A leucine on one helix of ribosomal RNA small subunit methyltransferase G, from Clostridia, marks a site where a hydrophobic patch lies beside strands rich in charged residues. The binder is a nanobody. All structures and binding effects described here are model predictions, not experimental findings.

Target sequence: MNFKEKIKNITENYGFNLNNSQIELFERYYEDLIETNKIHNLTTITEENDVIFKHFLDSILPVKLFKDNLKIIDIGCGAGFPSIPLKIINNTLNITAIDSVNKKIDFVSTEIKKLGISSGFDAIHTRIEDLAKNSTYREQFDYVISRALAKIRTNIEYSAPFLKQNGLIICYKGNNYLEELSESENALKGLNCKVIDIKEYYISEIDAKRYIIIIKKIGKTPNKYPRSGNKPRLSPL

Starting nanobody: EVQLVESGGGVVQPGGSLRLSCVASRITVSKNAMAWYRQTPGNQRDWLATILPRGSILYADSVKGRFTVSRDNAKNTVYLQMNSLRPEDTALYYCRDMENEYWGQGTLVTVSS

The two are predicted to dock like this:
């Protein structure tokens, strides 16, 4: 079974009806990811089936949360997950993807042009703390999304400064999410955020449980956040 | 084996109240994250609330202000107090042990005039 047939069949089992253009974009993204990964370590996940399940499907599972034309920032985007798969599924999304690792942003910047999805999609090499103080980006987004960034308490401090009032933090989490939530009370209160939903997904082919934690900004983010340097990681709230 | 037994469901008019109970065995409700979910026909189970071991409670936006979770450690029981019930609250309600991934059998709540 070729890549196009695999991804079509797999995603149909999860309620997706990808068109041929979307399937072709995922195939090109897979090929470019694997080729670039030979030179740069973008991901440890390179086997075709694993990329489809652990990167592509994993990224799009919560796509129903993403209404048309949302303004989204992906903090710590890595090789473009979840933002590139989300953009493939919903090309109306306006995405800013950021990462502190230049080689990852170089890949994402090049890839979005190769795929023809660069309209409404920017990739920026920056630290989260620095961009969150820039008035062009601070408090400008409907959603902040992240996968494999940090524990929830740290993620809230990095995310809330980017959100409009009533905007959402969308955290892609795995099995430790309950422990992370139990540690997050101070961050939720201090950043004026609250958990409003928890979505669960099961990927049966790899026996993997996935969780989407949805956190709403319910008040103003104090100007001191995010704290400078590496404080949100080293001394979380 | 873990057993969770929900009770307290029934038929109630809009605006009414019900209290659901979840009696646990083979686990201690104060040491586990315990949750309430509900399910309507043809849909996935929706998360409603979680009480964490330390006592912090998280609520879905759809039920915040109307539903209250509590627990009685002596009875090893978790409660869901449901107030201001609406027709859209009609569902099968489940208690869940989040730590061991175990579900109760559910208790039916019907809100109709």
């Amino acid at each position: 079974m070729n890549f196009k047939e695999k991804i079509k069949n797999i995603t149909e089992n999860y309620g997706f009806n990808l068109n041929n253009s979307q399937i072709e974009l995922f195939e090109r993204y897979y090929e470019d990811l694997i080729e670039t990964n030979k030179i740069h370590n973008l991901t440890t996940i390179t086997e075709e089936n694993d990329v489809i399940f652990k990167h592509f499907l994993d990224s799009i599972l919560p796509v129903k949360l993403f209404k048309d034309n949302l303004k989204i920032i992906d903090i710590g985007c890595g090789a473009g997950f979840p933002s590139i798969p989300l953009k493939i599924i919903n090309n109306t999304l306006n995405i800013t993807a950021i990462d502190s690792v230049n080689k990852k942003i170089d890949f994402v910047s090049t890839e979005i042009k190769k795929l023809g999805i660069s309209s409404g999609f920017d990739a920026i090499h920056t630290r989260i703390e620095d961009l969150a103080k820039n008035s062009t980006y601070r408090e400008q987004f409907d959603y902040v999304i992240s996968r494999a960034l940090a524990k929830i308490r740290t993620n809230i401090e990095y995310s809330a400064p980017f959100l409009k009032q009533n905007g959402l933090i969308i955290c892609y989490k795995g099995n430790n999410y309950l422990e992370e939530l139990s540690e997050s009370e101070n961050a939720l209160k201090g950043l004026n955020c609250k958990v409003i939903d928890i979505k669960e997904y099961y990927i049966s082919e790899i026996d993997a449980k996935r969780y989407i934690i949805i956190i709403k900004k319910i008040g103003k983010t104090p100007n001191k956040y995010p704290r400078s340097g590496n404080k949100p990681r080293l001394s979380p709230l | 084996e873990v057993q969770l037994v929900e009770s307290g469901g029934g038929v109630v008019q809009p605006g009414g109240s019900l209290r659901l109970s979840c009696v646990a065995s083979r686990i201690t409700v104060s040491k586990n994250a315990m949750a309430w979910y509900r399910q309507t026909p043809g849909n996935q189970r929706d998360w409603l609330a979680t009480i964490l071991p330390r006592g912090s409670i998280l609520y879905a936006d759809s039920v915040k202000g109307r539903f209250t979770v509590s627990r009685d450690n002596a009875k090893n029981t978790v409660y869901l107090q449901m107030n201001s019930l609406r027709p859209e609250d009609t569902a099968l309600y489940y208690c869940r042990d989040m730590e061991n991934e175990y579900w109760g059998q559910g208790t039916l709540v019907t809100v109709s005039s």

Numbering is sequential along each chain, with no antibody scheme; residues named from 177 upward are the target's, and lower ones the binder's. Initially, the binder's Ala33 and Met98 flank that leucine, Leu178, while Asp61, Arg96 and Glu101 form salt bridges with the strands.

## Candidate 1

This candidate has valine in place of Ala33, leucine in place of Tyr59 and lysine in place of Arg96. The predicted takeaway is that binding deteriorates sharply. Ala33 in CDR1 rests on Leu178, Tyr59 in CDR2 grazes Val195 and Ile196, and Arg96 in CDR3 pairs with Glu200. The variant has no reliable pose, and no single replacement can be blamed.

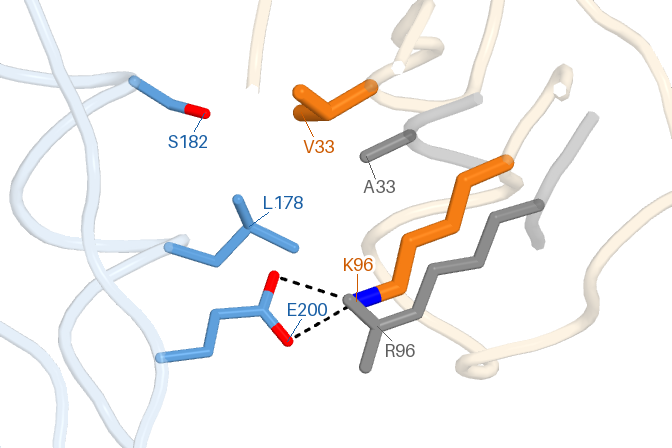
Positions 33 (alanine to valine) and 96 (arginine to lysine) with Leu178, Ser182 and Glu200; old side chains are gray, new ones orange and target residues blue. In every panel, a dashed line is a polar contact in that particular model; the text goes by what most predictions agree on, which may be fewer bonds.

## Candidate 2

With leucine in place of Glu99, the binder is expected to underperform the running best. The CDR3 glutamate only brushes Leu178. A hydrophobic neighbor might seem a natural match, but the variant cannot be placed confidently, and the contacts do not explain the loss.

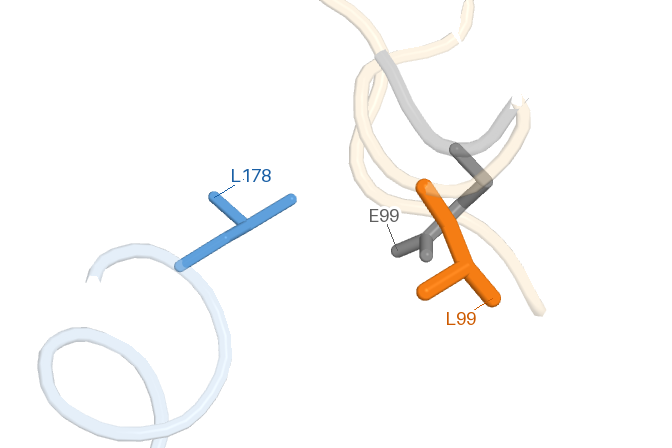
Leucine in place of Glu99, with the target's Leu178.

## Candidate 3

Tryptophan in place of Met98 yields a much looser predicted binder. The flexible methionine lies against Leu178, where a broad, rigid indole may not fit. No dependable pose emerges to confirm this.

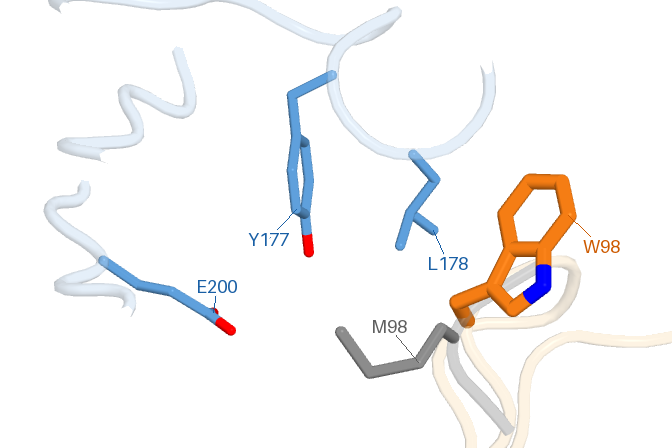
Tryptophan in place of Met98, laid onto the earlier pose, with Tyr177, Leu178 and Glu200.

## Candidate 4

With methionine in place of Leu52 and tyrosine in place of Arg96, computed binding improves. Met52 in CDR2 keeps the contact with Ser182, whereas Tyr96 gives up the salt bridge and merely skims Glu200 and Lys209.

Elsewhere, Trp47 gains packing on Ile196, Met98 on Tyr177 and Glu99 on Leu178. Hydrogen bonds from Tyr37 to Glu200 and Ser56 to Glu185 disappear, as does Leu58's contact with Leu181. The new packing may outweigh these losses. Both replacements enter the running best.

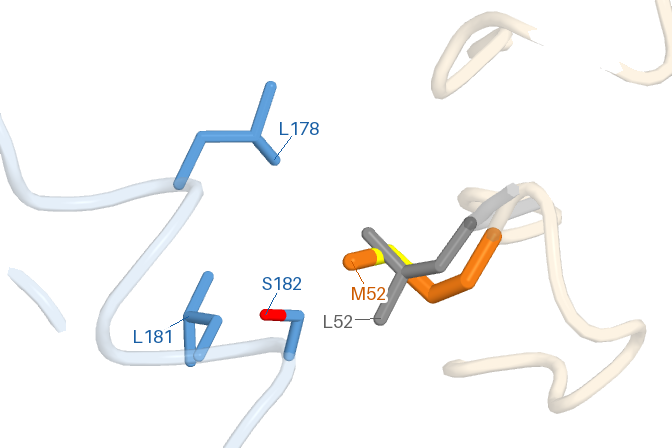
Methionine in place of Leu52, with Leu178, Leu181 and Ser182.

## Candidate 5

As long as it carries tyrosine in place of Arg54, glycine in place of Leu58 and phenylalanine in place of Tyr59, the binder is predicted to trail the running best badly. Within CDR2, Arg54 has no lasting target contact and Tyr59 only marginal ones, but Leu58 leans on Val195. Removing that side chain is a plausible cost, though the new pose is uncertain.

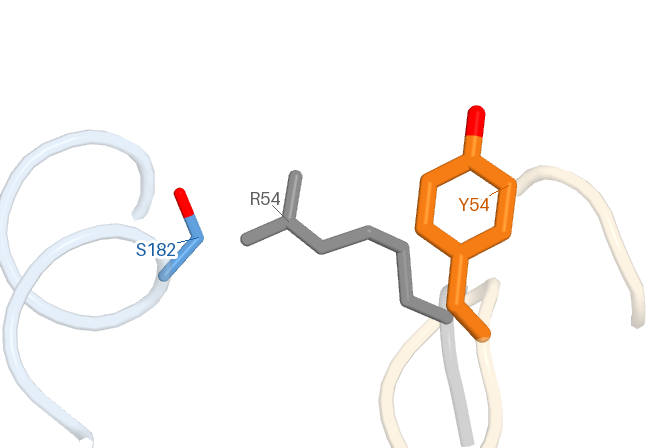
Tyrosine in place of Arg54, laid onto the earlier pose, with Ser182.

## Candidate 6

Asparagine in place of Leu58, together with phenylalanine in place of Tyr59, gives far weaker modelled binding. No trustworthy pose results. A polar amide probably suits Val195 poorly, but the loss of the tyrosine hydroxyl may also matter.

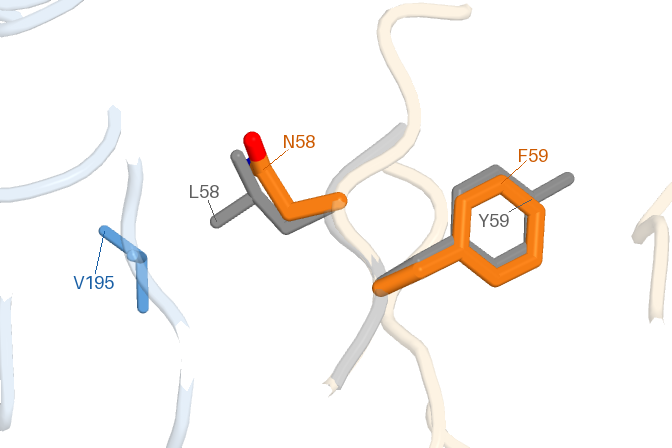
Asparagine in place of Leu58 and phenylalanine in place of Tyr59, laid onto the earlier pose, with Val195.

## Candidate 7

For valine in place of Leu58, arginine in place of Tyr59 and leucine in place of Met98, the prediction is a steep decline in binding. The replacements shorten the side chain on Val195, add a charge nearby and branch the side chain on Tyr177 and Leu178. Without a settled pose, their shares remain unclear.

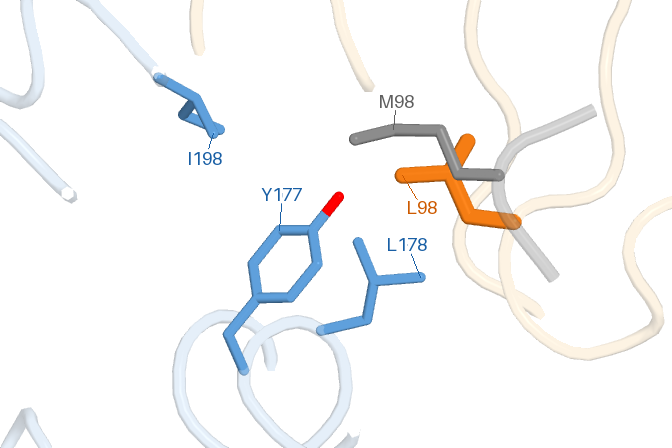
Leucine in place of Met98, with Tyr177, Leu178 and Ile198.

## Candidate 8

Given histidine in place of Ser56, aspartate in place of Tyr96 and lysine in place of Glu101, the binder is expected to fall far behind. Ser56 only grazes Glu185, but Glu101 in CDR3 forms a salt bridge with Lys209 and a hydrogen bond with Tyr211. The new pose is unresolved, though repulsion is plausible twice over: Lys101 would face Lys209, and Asp96 would approach Glu200.

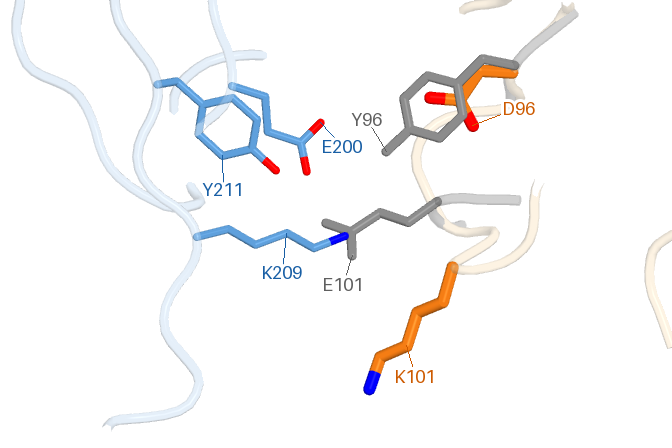
Lysine in place of Glu101 and aspartate in place of Tyr96, laid onto the earlier pose, with Glu200, Lys209 and Tyr211.

## Candidate 9

Histidine in place of Tyr59 yields a tighter predicted binder. The smaller ring retains faint contacts with Val195 and Ile196 and adds another with Lys194, which is too little to explain the gain. His59 is carried forward.

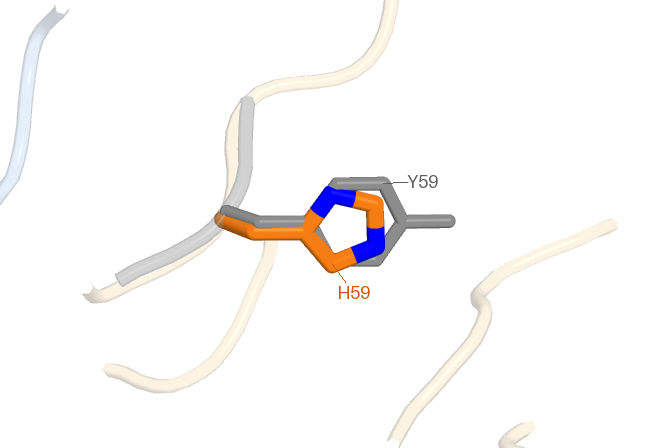
Histidine in place of Tyr59, with no target residue close enough to be drawn.

## Candidate 10

With phenylalanine in place of Ala33, arginine in place of Ser56 and threonine in place of Glu99, modelled binding strengthens. Phe33 extends the packing from Leu178 to Ser182. Arg56 lies along Glu185, which serine scarcely reached, and donates a hydrogen bond to the backbone of Leu181. Thr99 largely withdraws from Leu178, while Met52 gains Leu181 and Leu58 settles against Val195. Fuller coverage of the helix is the likely benefit, and all three replacements are kept.

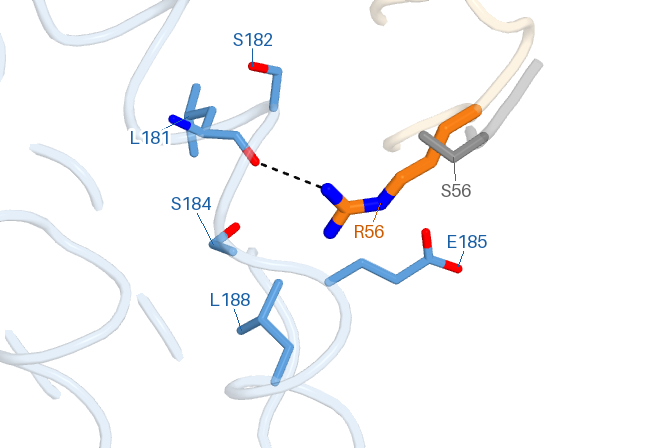
Arginine in place of Ser56, with Leu181, Ser182 and Glu185.

## Candidate 11

Carrying alanine in place of Phe33, leucine in place of Met52 and asparagine in place of Glu101, the binder is predicted to do much worse than the running best. The first two undo changes facing the helix, and the third removes the charge that pairs with Lys209. Any of them could contribute, and no credible pose is found.

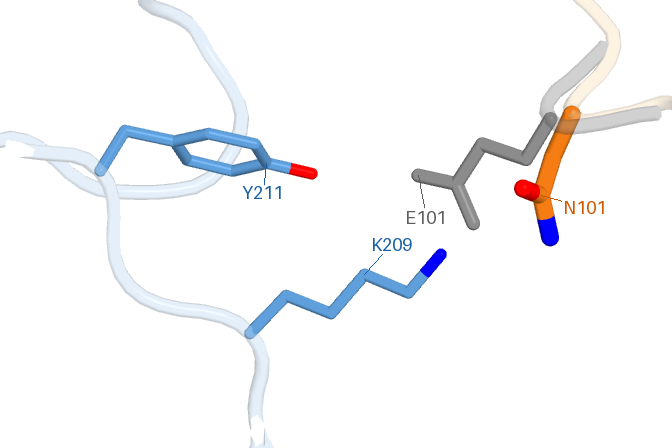
Asparagine in place of Glu101, laid onto the earlier pose, with Lys209 and Tyr211.

## Candidate 12

Leucine in place of Met98, applied alone, loosens computed binding. Leucine holds Leu178 but loses Tyr177, and the distant salt bridge between Asp61 and Lys216 also goes. Taken with the tryptophan result, this suggests that the position needs both reach and slenderness.

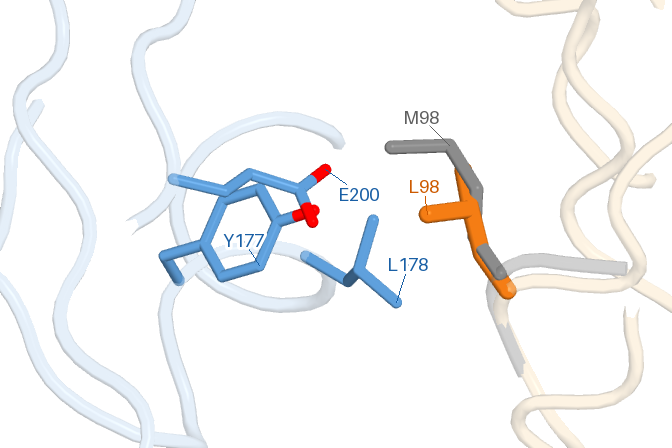
Leucine in place of Met98, with Tyr177, Leu178 and Glu200.

## Candidate 13

The verdict on isoleucine in place of Met52 is a large drop in predicted binding. Methionine spans Leu181 and Ser182, whereas isoleucine makes no stable target contact, and Leu58 loses Val195 as well. A shorter chain that branches near the backbone apparently cannot reach the helix.

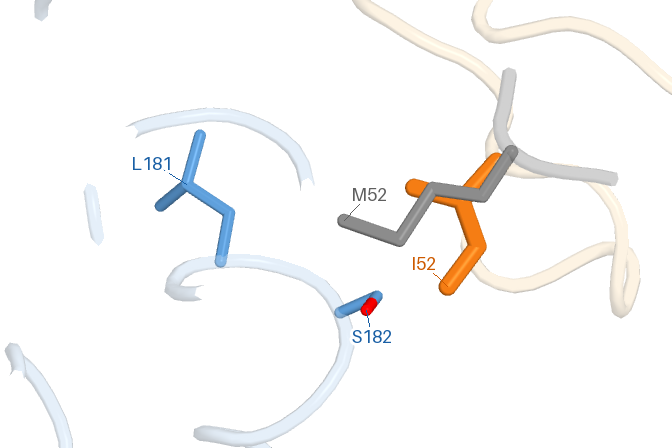
Isoleucine in place of Met52, with Leu181 and Ser182.

## Candidate 14

As long as serine stands in place of Phe33, the binder is expected to lag far behind the running best. Serine still meets Leu178 but not Ser182, and Leu58 again parts from Val195. The ring seems to supply nonpolar bulk that helps seat the neighboring loop too.

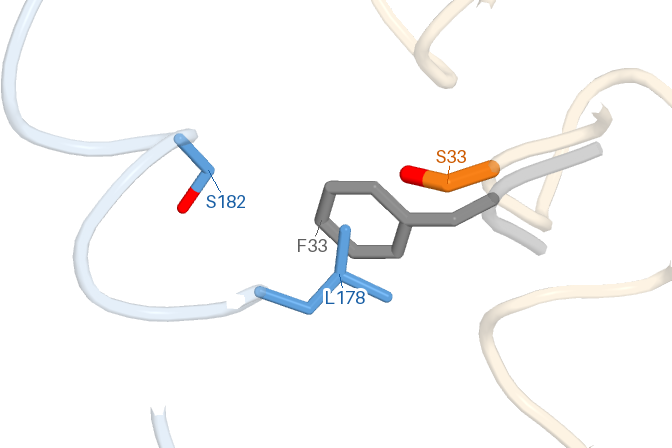
Serine in place of Phe33, with Leu178 and Ser182.

## Candidate 15

Lysine in place of Arg56, with arginine in place of both Leu58 and Thr99, yields a far looser binder in the model. The pose is indeterminate. Lysine may not reproduce the hydrogen bond to Leu181's backbone, and the arginines bring charge toward hydrophobic Val195 and Leu178, but these effects cannot be separated.

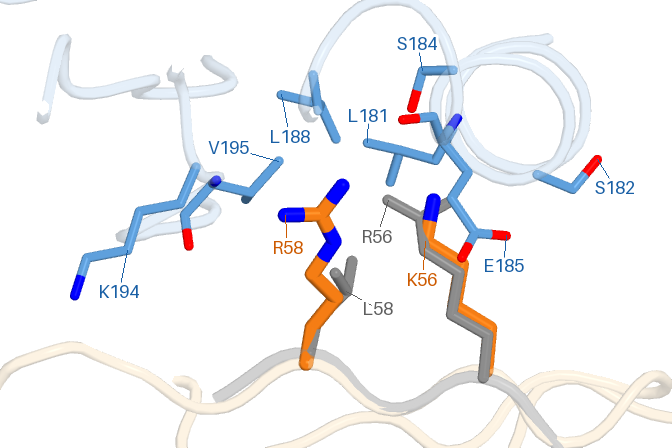
Lysine in place of Arg56 and arginine in place of Leu58, laid onto the earlier pose, with Leu181, Glu185, Lys194 and Val195.

## Candidate 16

For arginine in place of Tyr96, the takeaway is that predicted binding improves. A glancing contact becomes the original salt bridge with Glu200. This evidently outweighs the nearby like charge of Lys209 and the loss of Glu101's packing against that lysine. The result also suggests that Met52 drove the gain in candidate 4. Arg96 is retained.

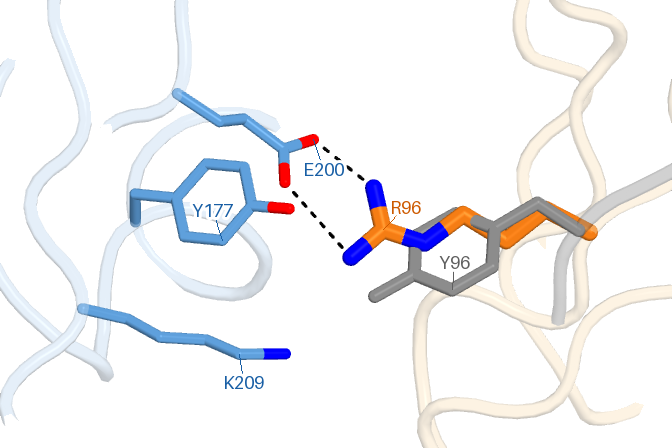
Arginine in place of Tyr96, with Tyr177, Glu200 and Lys209.

## Candidate 17

With valine in place of Leu58, the binder is expected to fall short of the running best. Leucine bridges Leu181 on the helix and Val195 on a strand. Valine, one carbon shorter, loses the first and only skims the second, so hydrophobicity without length appears insufficient.

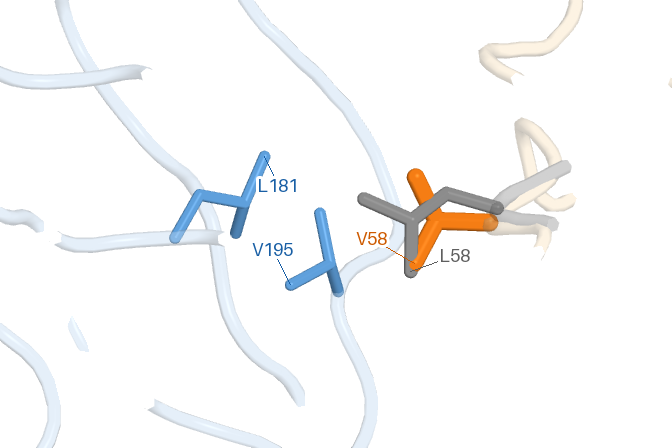
Valine in place of Leu58, with Leu181 and Val195.

## What the target asks of a binder

Candidate 16 is the best overall, with a confidently modelled interface and much better predicted binding than the start. It differs from the start by Phe33, Met52, Arg56, His59 and Thr99.

Final nanobody: EVQLVESGGGVVQPGGSLRLSCVASRITVSKNFMAWYRQTPGNQRDWLATIMPRGRILHADSVKGRFTVSRDNAKNTVYLQMNSLRPEDTALYYCRDMTNEYWGQGTLVTVSS

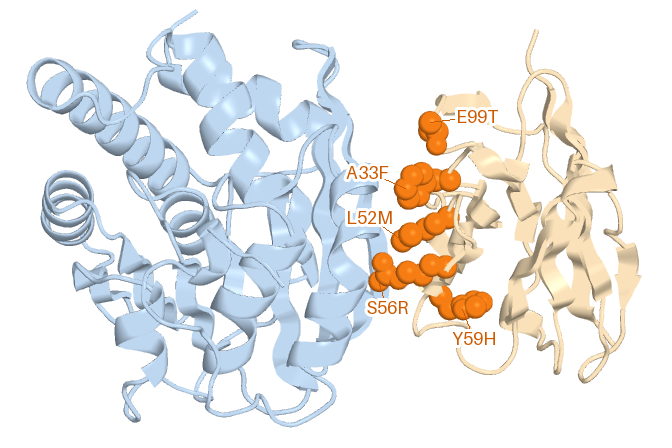
The final complex, with the target pale blue, the binder pale orange and side chains that differ from the start as orange spheres.

On the helix, the predictions favor nonpolar side chains with enough reach: phenylalanine at binder position 33, unbranched methionine at 52 and 98, and leucine at 58, together covering Tyr177, Leu178, Leu181 and Ser182. Arg56 adds a hydrogen bond to the target's backbone, although its benefit is never tested alone. Histidine is preferred to tyrosine at 59 for unclear reasons.

On the strands, they favor complementary charges: Arg96 with Glu200, Glu101 with Lys209, and Asp61 with Lys194 and Lys216. These framework contacts go untested: Asp61, which also bonds backbone to backbone with Ile196, Tyr37 bonding to Glu200, and Trp47 lying on Asp197 and Ile198.

The predictions argue against serine at 33, isoleucine at 52, valine at 58, tryptophan or leucine at 98, and leucine at 99. Polar residues at 58 and reversed charges at 96 and 101 also look unfavorable, though that evidence comes only from combined replacements.